Target: acyl carrier protein from Actinomycetes, possibly a single domain of it.

Target sequence: MSTDVATAAETVRRIWTEVLGDAPGNGAGATFFESGGESITATRLVIRIEEELGAEIEVGDIFEEDPTLESLVRLVGARSGGSEVTP

Starting antibody Fv, numbered sequentially along each chain: VH: EVQLQQSGTVLARPGASVKMSCEASGYTFTVYYMHWVKQRPGQGLEWIGAINPKYGRASYIQKFKGKAKLTAVTSTTSVYMELSSLTNEDSAVYYCTLDDLLPDFYYWGQGTLVTVSA VL: EIVLTQSPVTLSVTPGDSVSLSCRASRDISELLHWFQQTSHESPRLLIKYGNILDSGIPSRFSGSGSGTDFTLSINSVETEDFGMYFCQQPLRRPYTFGGGTKLEIK

This is the structural model for those sequences.
Amino acid sequence: MSTDVATAAETVRRIWTEVLGDAPGNGAGATFFESGGESITATRLVIRIEEELGAEIEVGDIFEEDPTLESLVRLVGARSGGSEVTP
Amino acid sequence: EVQLQQSGTVLARPGASVKMSCEASGYTFTVYYMHWVKQRPGQGLEWIGAINPKYGRASYIQKFKGKAKLTAVTSTTSVYMELSSLTNEDSAVYYCTLDDLLPDFYYWGQGTLVTVSA
Amino acid sequence: EIVLTQSPVTLSVTPGDSVSLSCRASRDISELLHWFQQTSHESPRLLIKYGNILDSGIPSRFSGSGSGTDFTLSINSVETEDFGMYFCQQPLRRPYTFGGGTKLEIK
Repeated sequence: MSTDVATAAETVRRIWTEVLGDAPGNGAGATFFESGGESITATRLVIRIEEELGAEIEVGDIFEEDPTLESLVRLVGARSGGSEVTP
Repeated sequence: EVQLQQSGTVLARPGASVKMSCEASGYTFTVYYMHWVKQRPGQGLEWIGAINPKYGRASYIQKFKGKAKLTAVTSTTSVYMELSSLTNEDSAVYYCTLDDLLPDFYYWGQGTLVTVSA
Repeated sequence: EIVLTQSPVTLSVTPGDSVSLSCRASRDISELLHWFQQTSHESPRLLIKYGNILDSGIPSRFSGSGSGTDFTLSINSVETEDFGMYFCQQPLRRPYTFGGGTKLEIK
């Protein structure tokens, strides 16, 4: 498991590809949902990222942001300090 | 074959502390968050918090900060919840539940009943 | 915090009746809603996940529908073992809140 930014980006890209595959629309610039993502795959993506990188990403981040791979990499980088859940 | 086995019923006095356990088996312990849920008699379910057993990182809702403390022990695949400064409001059943690969709280422990009385 | 409001609070029916239980979210949660059953003295049991996916081993008389803010759990021809509490729960964002529950009881 990598702890630096470049290696974290490589990890996120790998997980994205594993979860979404080579489905139609999964190309450069496509968002998660444009790439064929849905509720179950969004959940898998989030869990894999948390497990491998310890980043505090929630399923809501995927649904609200509908990120591209690039923007997801940036989001994960921003969340790698851990944030506490509040009511 | 995933199983979450919780520790037994606790009778406690106000002001005391209690530490209860949730022993996990049938999966790789460090992969999934362990969540804790409170249920007072005849009432609904209240999410307390969760711990990432790989990193030992716990988070709680505000009302349980300072009240609950979650820890994980990888060698025994167990999560512990300690409740401090007990009051009657802490009398409840406490469940552990697993946030698995399809995070849907499918696996639950059997619950630990805590009764706080003078 | 996402508030889930369940209605009715109590639903009294005769075995064989068909019923619907409501859960309303305080904001759009897409299809990210789970339904649980709890009979006395037992842990909650997952019934429906992601709004409409029946969990494995759950009888087909249970179904879920809805998305966004309004969700429904339906029971076609209630059986005697179905009486108990039903809770909705959202996994979108922490805290992973539950609804207040609907008690399904025999008339």

All structures and effects reported here were computed by structure prediction, and none was measured.

## Variant 1: heavy-chain 103, light-chain 94

After mutation of heavy-chain proline 103 to valine and light-chain arginine 94 to glycine, predicted binding was weaker. The starting design remained the incumbent.

Pro103, in CDR-H3, had rested against target Thr43, and the backbone of Arg94, in CDR-L3, had hydrogen-bonded to target Glu58. The variant could not be placed reliably on the target. Both mutations may have loosened their loops, but their effects could not be separated.

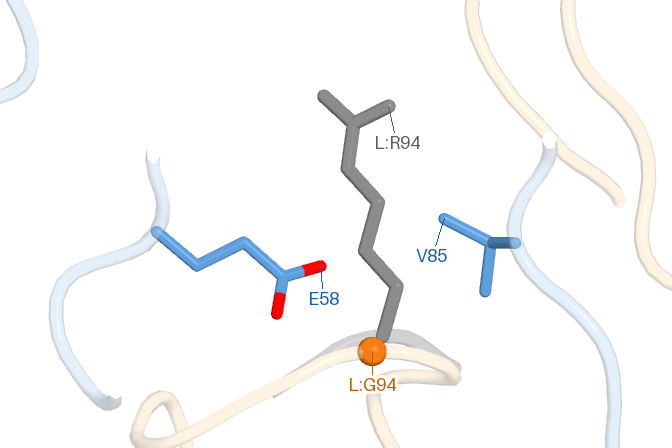
Light-chain arginine 94 to glycine, overlaid on the earlier pose near target Glu58 and Val85, with the old side chain gray, the new one orange and target residues blue. Dashes in these pictures mark polar contacts in a single prediction; the description keeps to bonds found in a majority of the models.

## Variant 2: light-chain 32 and 50

The mutations were light-chain leucine 32 to asparagine and tyrosine 50 to tryptophan. The predicted verdict was an impaired binder, and neither was kept.

Leu32, in CDR-L1, had lain against target Val59 and Phe63. Tyr50, in CDR-L2, had touched target Ser39 and Ile40 and hydrogen-bonded to Thr43. No dependable pose emerged. Asparagine is polar for a hydrophobic patch, and tryptophan is bulkier than tyrosine and lacks its hydroxyl, so either could have been responsible.

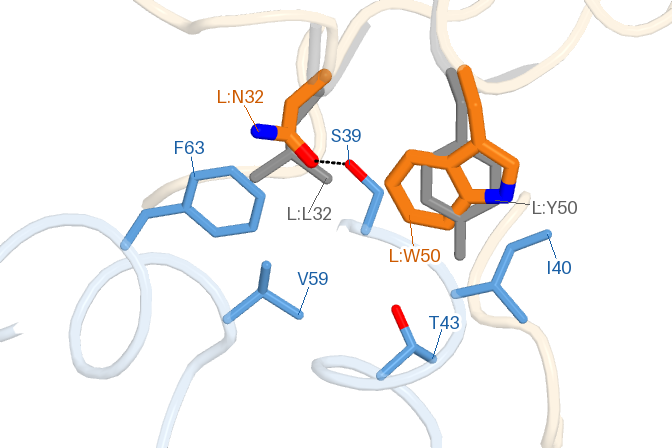
Light-chain leucine 32 to asparagine and tyrosine 50 to tryptophan, with target Ser39, Ile40, Thr43, Val59 and Phe63.

## Variant 3: light-chain 32

The light-chain leucine 32 to glutamate variant was expected to bind less tightly than the incumbent, and was dropped.

Its pose was also uncertain, this time after a single mutation. A carboxylate is costly to bury against target Val59 and Phe63, and the nearby target surface is already acidic, which suggested that this position needed a nonpolar side chain.

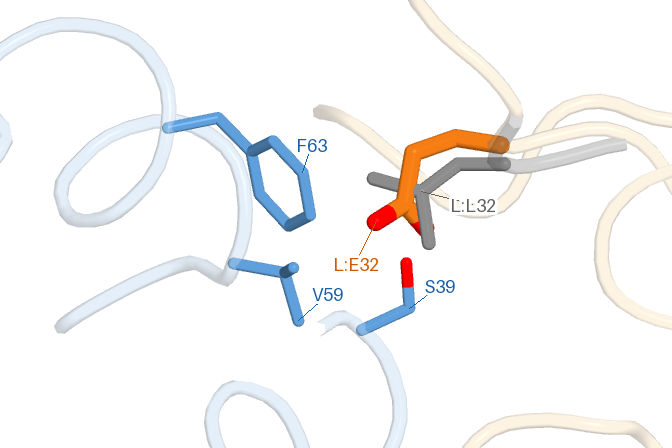
Light-chain leucine 32 to glutamate, overlaid on the earlier pose beside target Ser39, Val59 and Phe63.

## Variant 4: heavy-chain 55

Heavy-chain tyrosine 55 to tryptophan was evaluated next, and the result was modelled as a tighter binder. It became the incumbent.

In CDR-H2, tyrosine had lain against target Gly54. Tryptophan kept that contact, extended it to Leu53 and hydrogen-bonded to the backbone of Glu50. The indole probably suited this helix end because it offers both a broad face for packing and an NH for an exposed carbonyl.

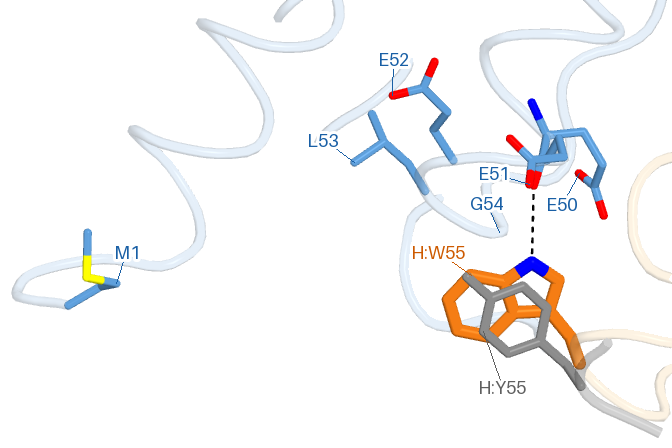
Heavy-chain tyrosine 55 to tryptophan, with target Glu50 through Gly54.

## Variant 5: light-chain 53 and 93

With light-chain isoleucine 53 to valine and arginine 93 to serine applied, predicted binding was greatly reduced. The incumbent stood.

Ile53, in CDR-L2, had only grazed target Ile40. Arg93, in CDR-L3, had formed salt bridges with target Glu58, Asp61 and Glu64 and a hydrogen bond to the Gly60 backbone, despite lying near the like-charged target Arg79. The variant had no trustworthy pose. Losing the arginine was the likelier cause, although this pair did not isolate it.

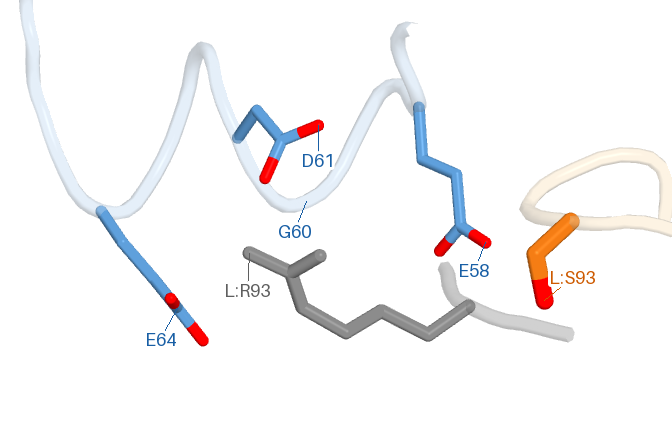
Light-chain arginine 93 to serine, with target Glu58, Gly60, Asp61 and Glu64.

## Variant 6: light-chain 30

Computed binding after light-chain serine 30 to arginine was weaker, so serine stayed.

Both side chains at this CDR-L1 position leaned on target Phe63, and arginine found no salt bridge. Elsewhere, heavy-chain Val31 lost its contact with target Glu51. The local contacts did not explain the decline.

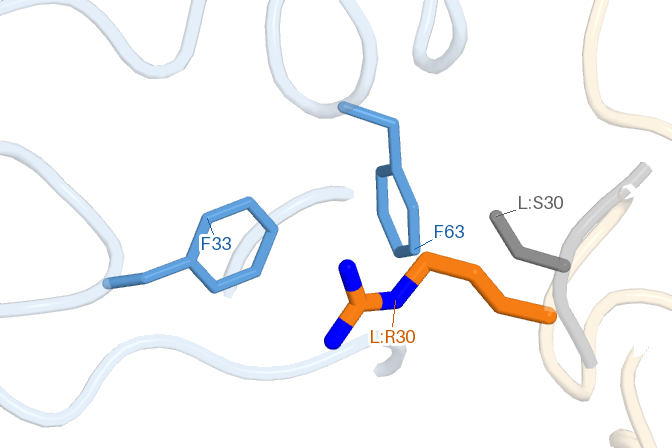
Light-chain serine 30 to arginine, with target Phe33 and Phe63.

## Variant 7: light-chain 91

For light-chain proline 91 to glycine, the predicted verdict was a roughly equivalent binder. The mutation was not carried forward.

Either residue at this CDR-L3 position made only marginal contact with target Val59. The proline ring apparently contributed little to the interface.

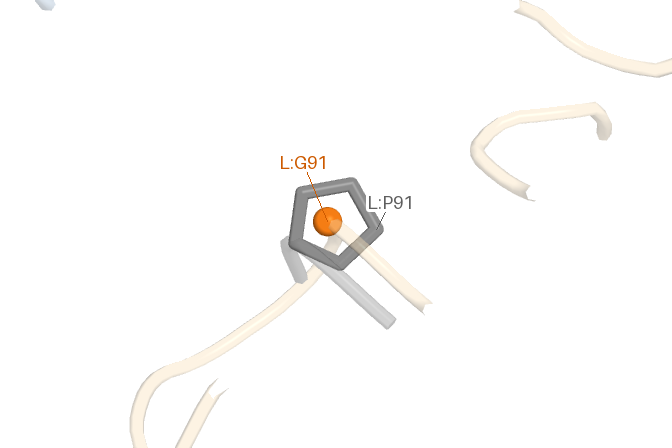
Light-chain proline 91 to glycine, with no target residue close enough to be drawn.

## Variant 8: heavy-chain 31

The heavy-chain valine 31 to serine variant was expected to bind about as well as the incumbent, which was retained.

Valine, in CDR-H1, had touched target Glu51. Serine preserved the contact and added a hydrogen bond to the same residue. That bond may have done little more than replace bonds to water.

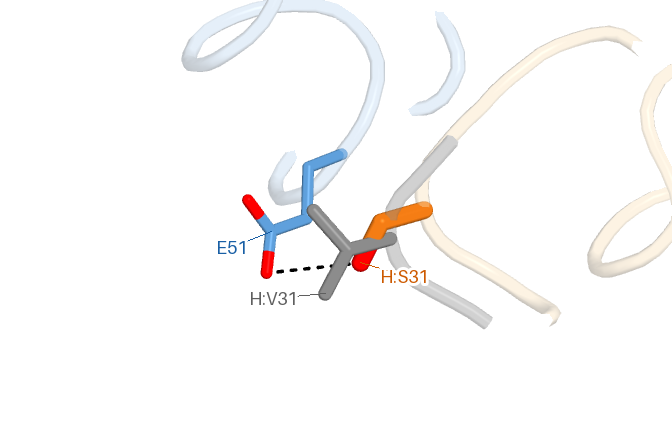
Heavy-chain valine 31 to serine, with target Glu51.

## Variant 9: light-chain 93

The mutation under evaluation was light-chain arginine 93 to lysine, and it gave a far looser binder in the prediction. Arginine was kept.

Although the positive charge was conserved, the variant could not be positioned with confidence. Arginine's flat guanidinium donates hydrogen bonds in several directions, which probably let it engage target Glu58, Asp61, Glu64 and the Gly60 backbone together. Lysine's compact amino group would struggle to span them.

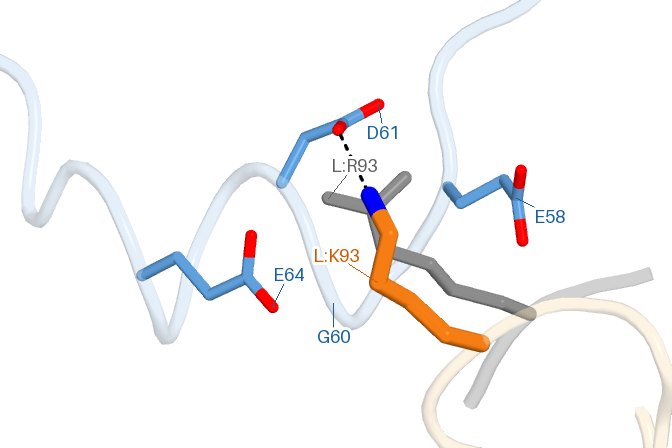
Light-chain arginine 93 to lysine, with target Glu58, Gly60, Asp61 and Glu64.

## Variant 10: heavy-chain 33 and 103

With heavy-chain tyrosine 33 to threonine and proline 103 to leucine applied, predicted binding was enhanced. Both entered the new incumbent.

Tyr33, in CDR-H1, had touched and hydrogen-bonded to target Glu50, which threonine scarcely reached. Pro103 had no consistent target contact in the previous incumbent, whereas leucine settled against target Thr43 and Ile47.

Elsewhere, heavy-chain Trp55 gained a hydrogen bond to the target Glu51 backbone, while heavy-chain Val31 lost its contact with that residue. Light-chain Leu32 reached target Ser39, and light-chain Leu92 reached target Val59. New hydrophobic packing on the helix plausibly outweighed the losses, but neither mutation was tested alone.

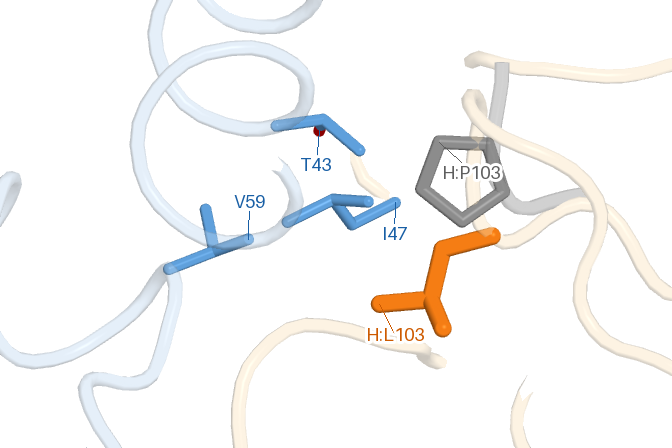
Heavy-chain proline 103 to leucine, with target Thr43, Ile47 and Val59.

## Variant 11: light-chain 30

Modelled binding after light-chain serine 30 to arginine, now in the updated incumbent, was about the same. Serine again stayed.

As before, arginine simply took over the contact with target Phe63, but this time heavy-chain Val31 regained its contact with target Glu51. The mutation's effect seemed to depend on the rest of the design, and in neither setting did it help.

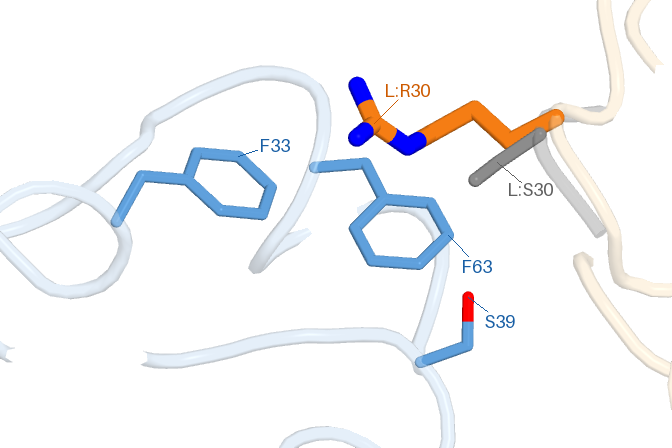
Light-chain serine 30 to arginine, with target Phe33, Ser39 and Phe63.

## Variant 12: heavy-chain 101, light-chain 50

This variant combined heavy-chain leucine 101 to asparagine with light-chain tyrosine 50 to asparagine. The predicted verdict was a severely impaired binder, and it was discarded.

Position 101, in CDR-H3, only skimmed target Thr43, Arg44 and Ile47 with either side chain. At position 50, asparagine lost the hydrogen bond to target Thr43 and most of the contact with Ile40. The pose shifted, and light-chain Arg93 no longer lay against target Asp61. The contacts pointed toward the missing tyrosine, whose reach asparagine cannot match, though the mutations were not separated.

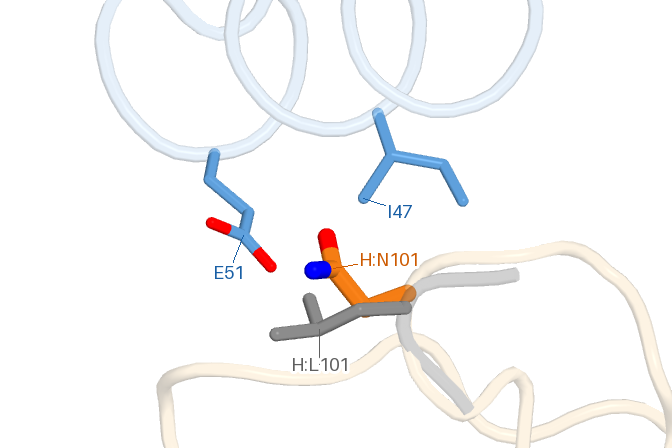
Heavy-chain leucine 101 to asparagine, with target Ile47 and Glu51.

## Variant 13: light-chain 32 and 93

The variant with light-chain leucine 32 to valine and arginine 93 to serine was expected to bind less tightly than the incumbent. Neither mutation was adopted.

The shorter valine still met target Phe63 but lost Ser39 and Val59. Serine only brushed target Glu58 and Gly60, leaving none of the arginine's salt bridges or its hydrogen bond. Light-chain Arg27 also lost its salt bridge to target Glu64. Both shortened side chains may have contributed.

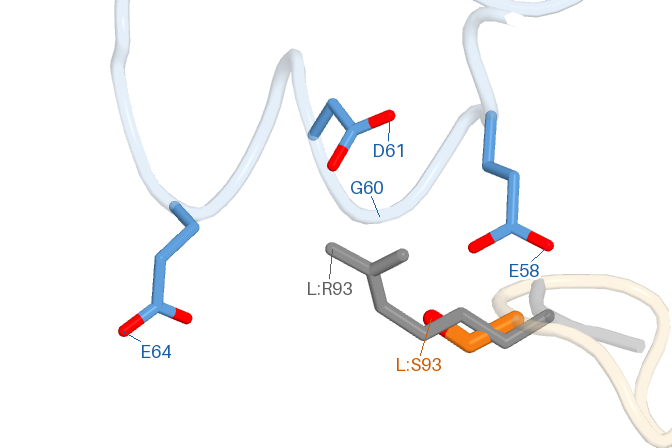
Light-chain arginine 93 to serine, with target Glu58, Gly60, Asp61 and Glu64.

## Variant 14: heavy-chain 54 and 55

Heavy-chain lysine 54 to histidine and tryptophan 55 to methionine were evaluated together, and the result was computed to be a much looser binder. The incumbent was unchanged.

Histidine lost the lysine's hydrogen bond to the target Glu51 backbone. Methionine merely grazed target Glu52, giving up the tryptophan's packing on Leu53 and Gly54 and its bonds to the Glu50 and Glu51 backbone. Heavy-chain Arg57 also lost its bond to the target Gly54 backbone, and light-chain Leu92 left target Phe63. CDR-H2 seemed to depend on well-placed donors at this helix end.

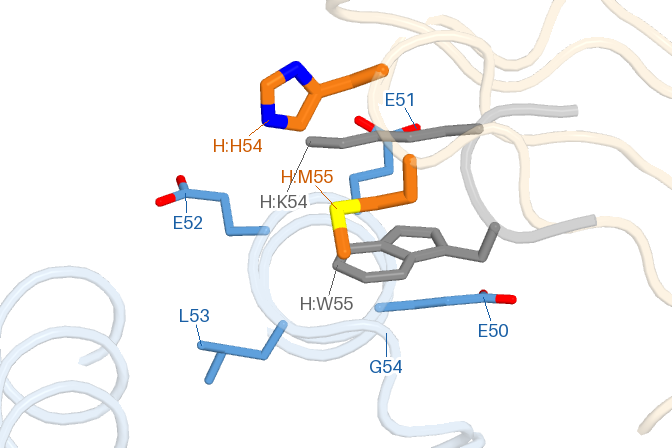
Heavy-chain lysine 54 to histidine and tryptophan 55 to methionine, with target Glu50 through Gly54.

## Variant 15: heavy-chain 31 and 101

With heavy-chain valine 31 to lysine and leucine 101 to aspartate applied, predicted binding was enhanced, and both were carried forward.

Lysine lay against target Glu51, which valine had hardly reached in the incumbent. Aspartate, like leucine, stayed at the fringe of target Thr43, Arg44 and Ile47. Lysine near Glu51 and aspartate near Arg44 may each have improved charge complementarity, but neither formed a salt bridge, and the gain could not be assigned to one of them.

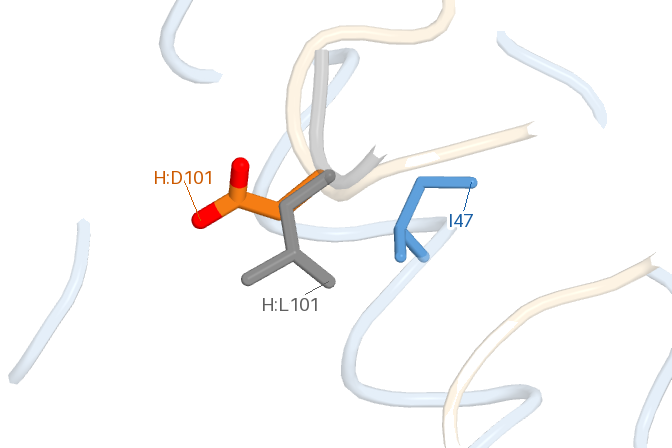
Heavy-chain leucine 101 to aspartate, with target Ile47.

## Overall best design

Variant 15 was the best design, with a confidently modelled interface and far stronger predicted binding than the start. It carried heavy-chain Lys31, Thr33, Trp55, Asp101 and Leu103, and an unchanged light chain.

Final sequence: VH: EVQLQQSGTVLARPGASVKMSCEASGYTFTKYTMHWVKQRPGQGLEWIGAINPKWGRASYIQKFKGKAKLTAVTSTTSVYMELSSLTNEDSAVYYCTLDDDLLDFYYWGQGTLVTVSA VL: EIVLTQSPVTLSVTPGDSVSLSCRASRDISELLHWFQQTSHESPRLLIKYGNILDSGIPSRFSGSGSGTDFTLSINSVETEDFGMYFCQQPLRRPYTFGGGTKLEIK

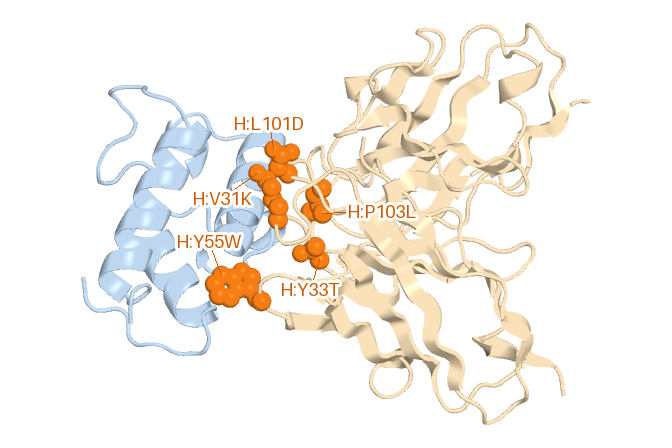
The whole final complex, with the target pale blue, the binder pale orange and side chains that differ from the start as orange spheres.

## What the predictions favored

At the acidic patch of target Glu58, Asp61 and Glu64, the predictions favored arginine at light-chain 93, where even lysine was a poor substitute. Light-chain Arg27 and Arg94 added salt bridges to target Glu64 and Glu56. Target Val59 and Phe63 suited nonpolar partners, supplied by light-chain Leu32 and Leu92, while target Ser39, Ile40 and Thr43 suited the ring and hydroxyl of light-chain Tyr50.

At the helix end around target Glu50 to Gly54, the predictions favored tryptophan at heavy-chain 55, flanked by the hydrogen-bond donors Asn52, Lys54 and Arg57. Heavy-chain Leu103 against target Thr43, and heavy-chain Lys31 against target Glu51, were supported only as halves of paired mutations.

The changes to avoid were replacing light-chain Arg93 and putting an acidic side chain at light-chain 32. On the less direct evidence of paired mutations, the predictions also disfavored shortening light-chain Leu32, replacing light-chain Tyr50 and disturbing the CDR-H2 donors. Arginine at light-chain 30 and an extra hydrogen bond from serine at heavy-chain 31 brought no predicted benefit.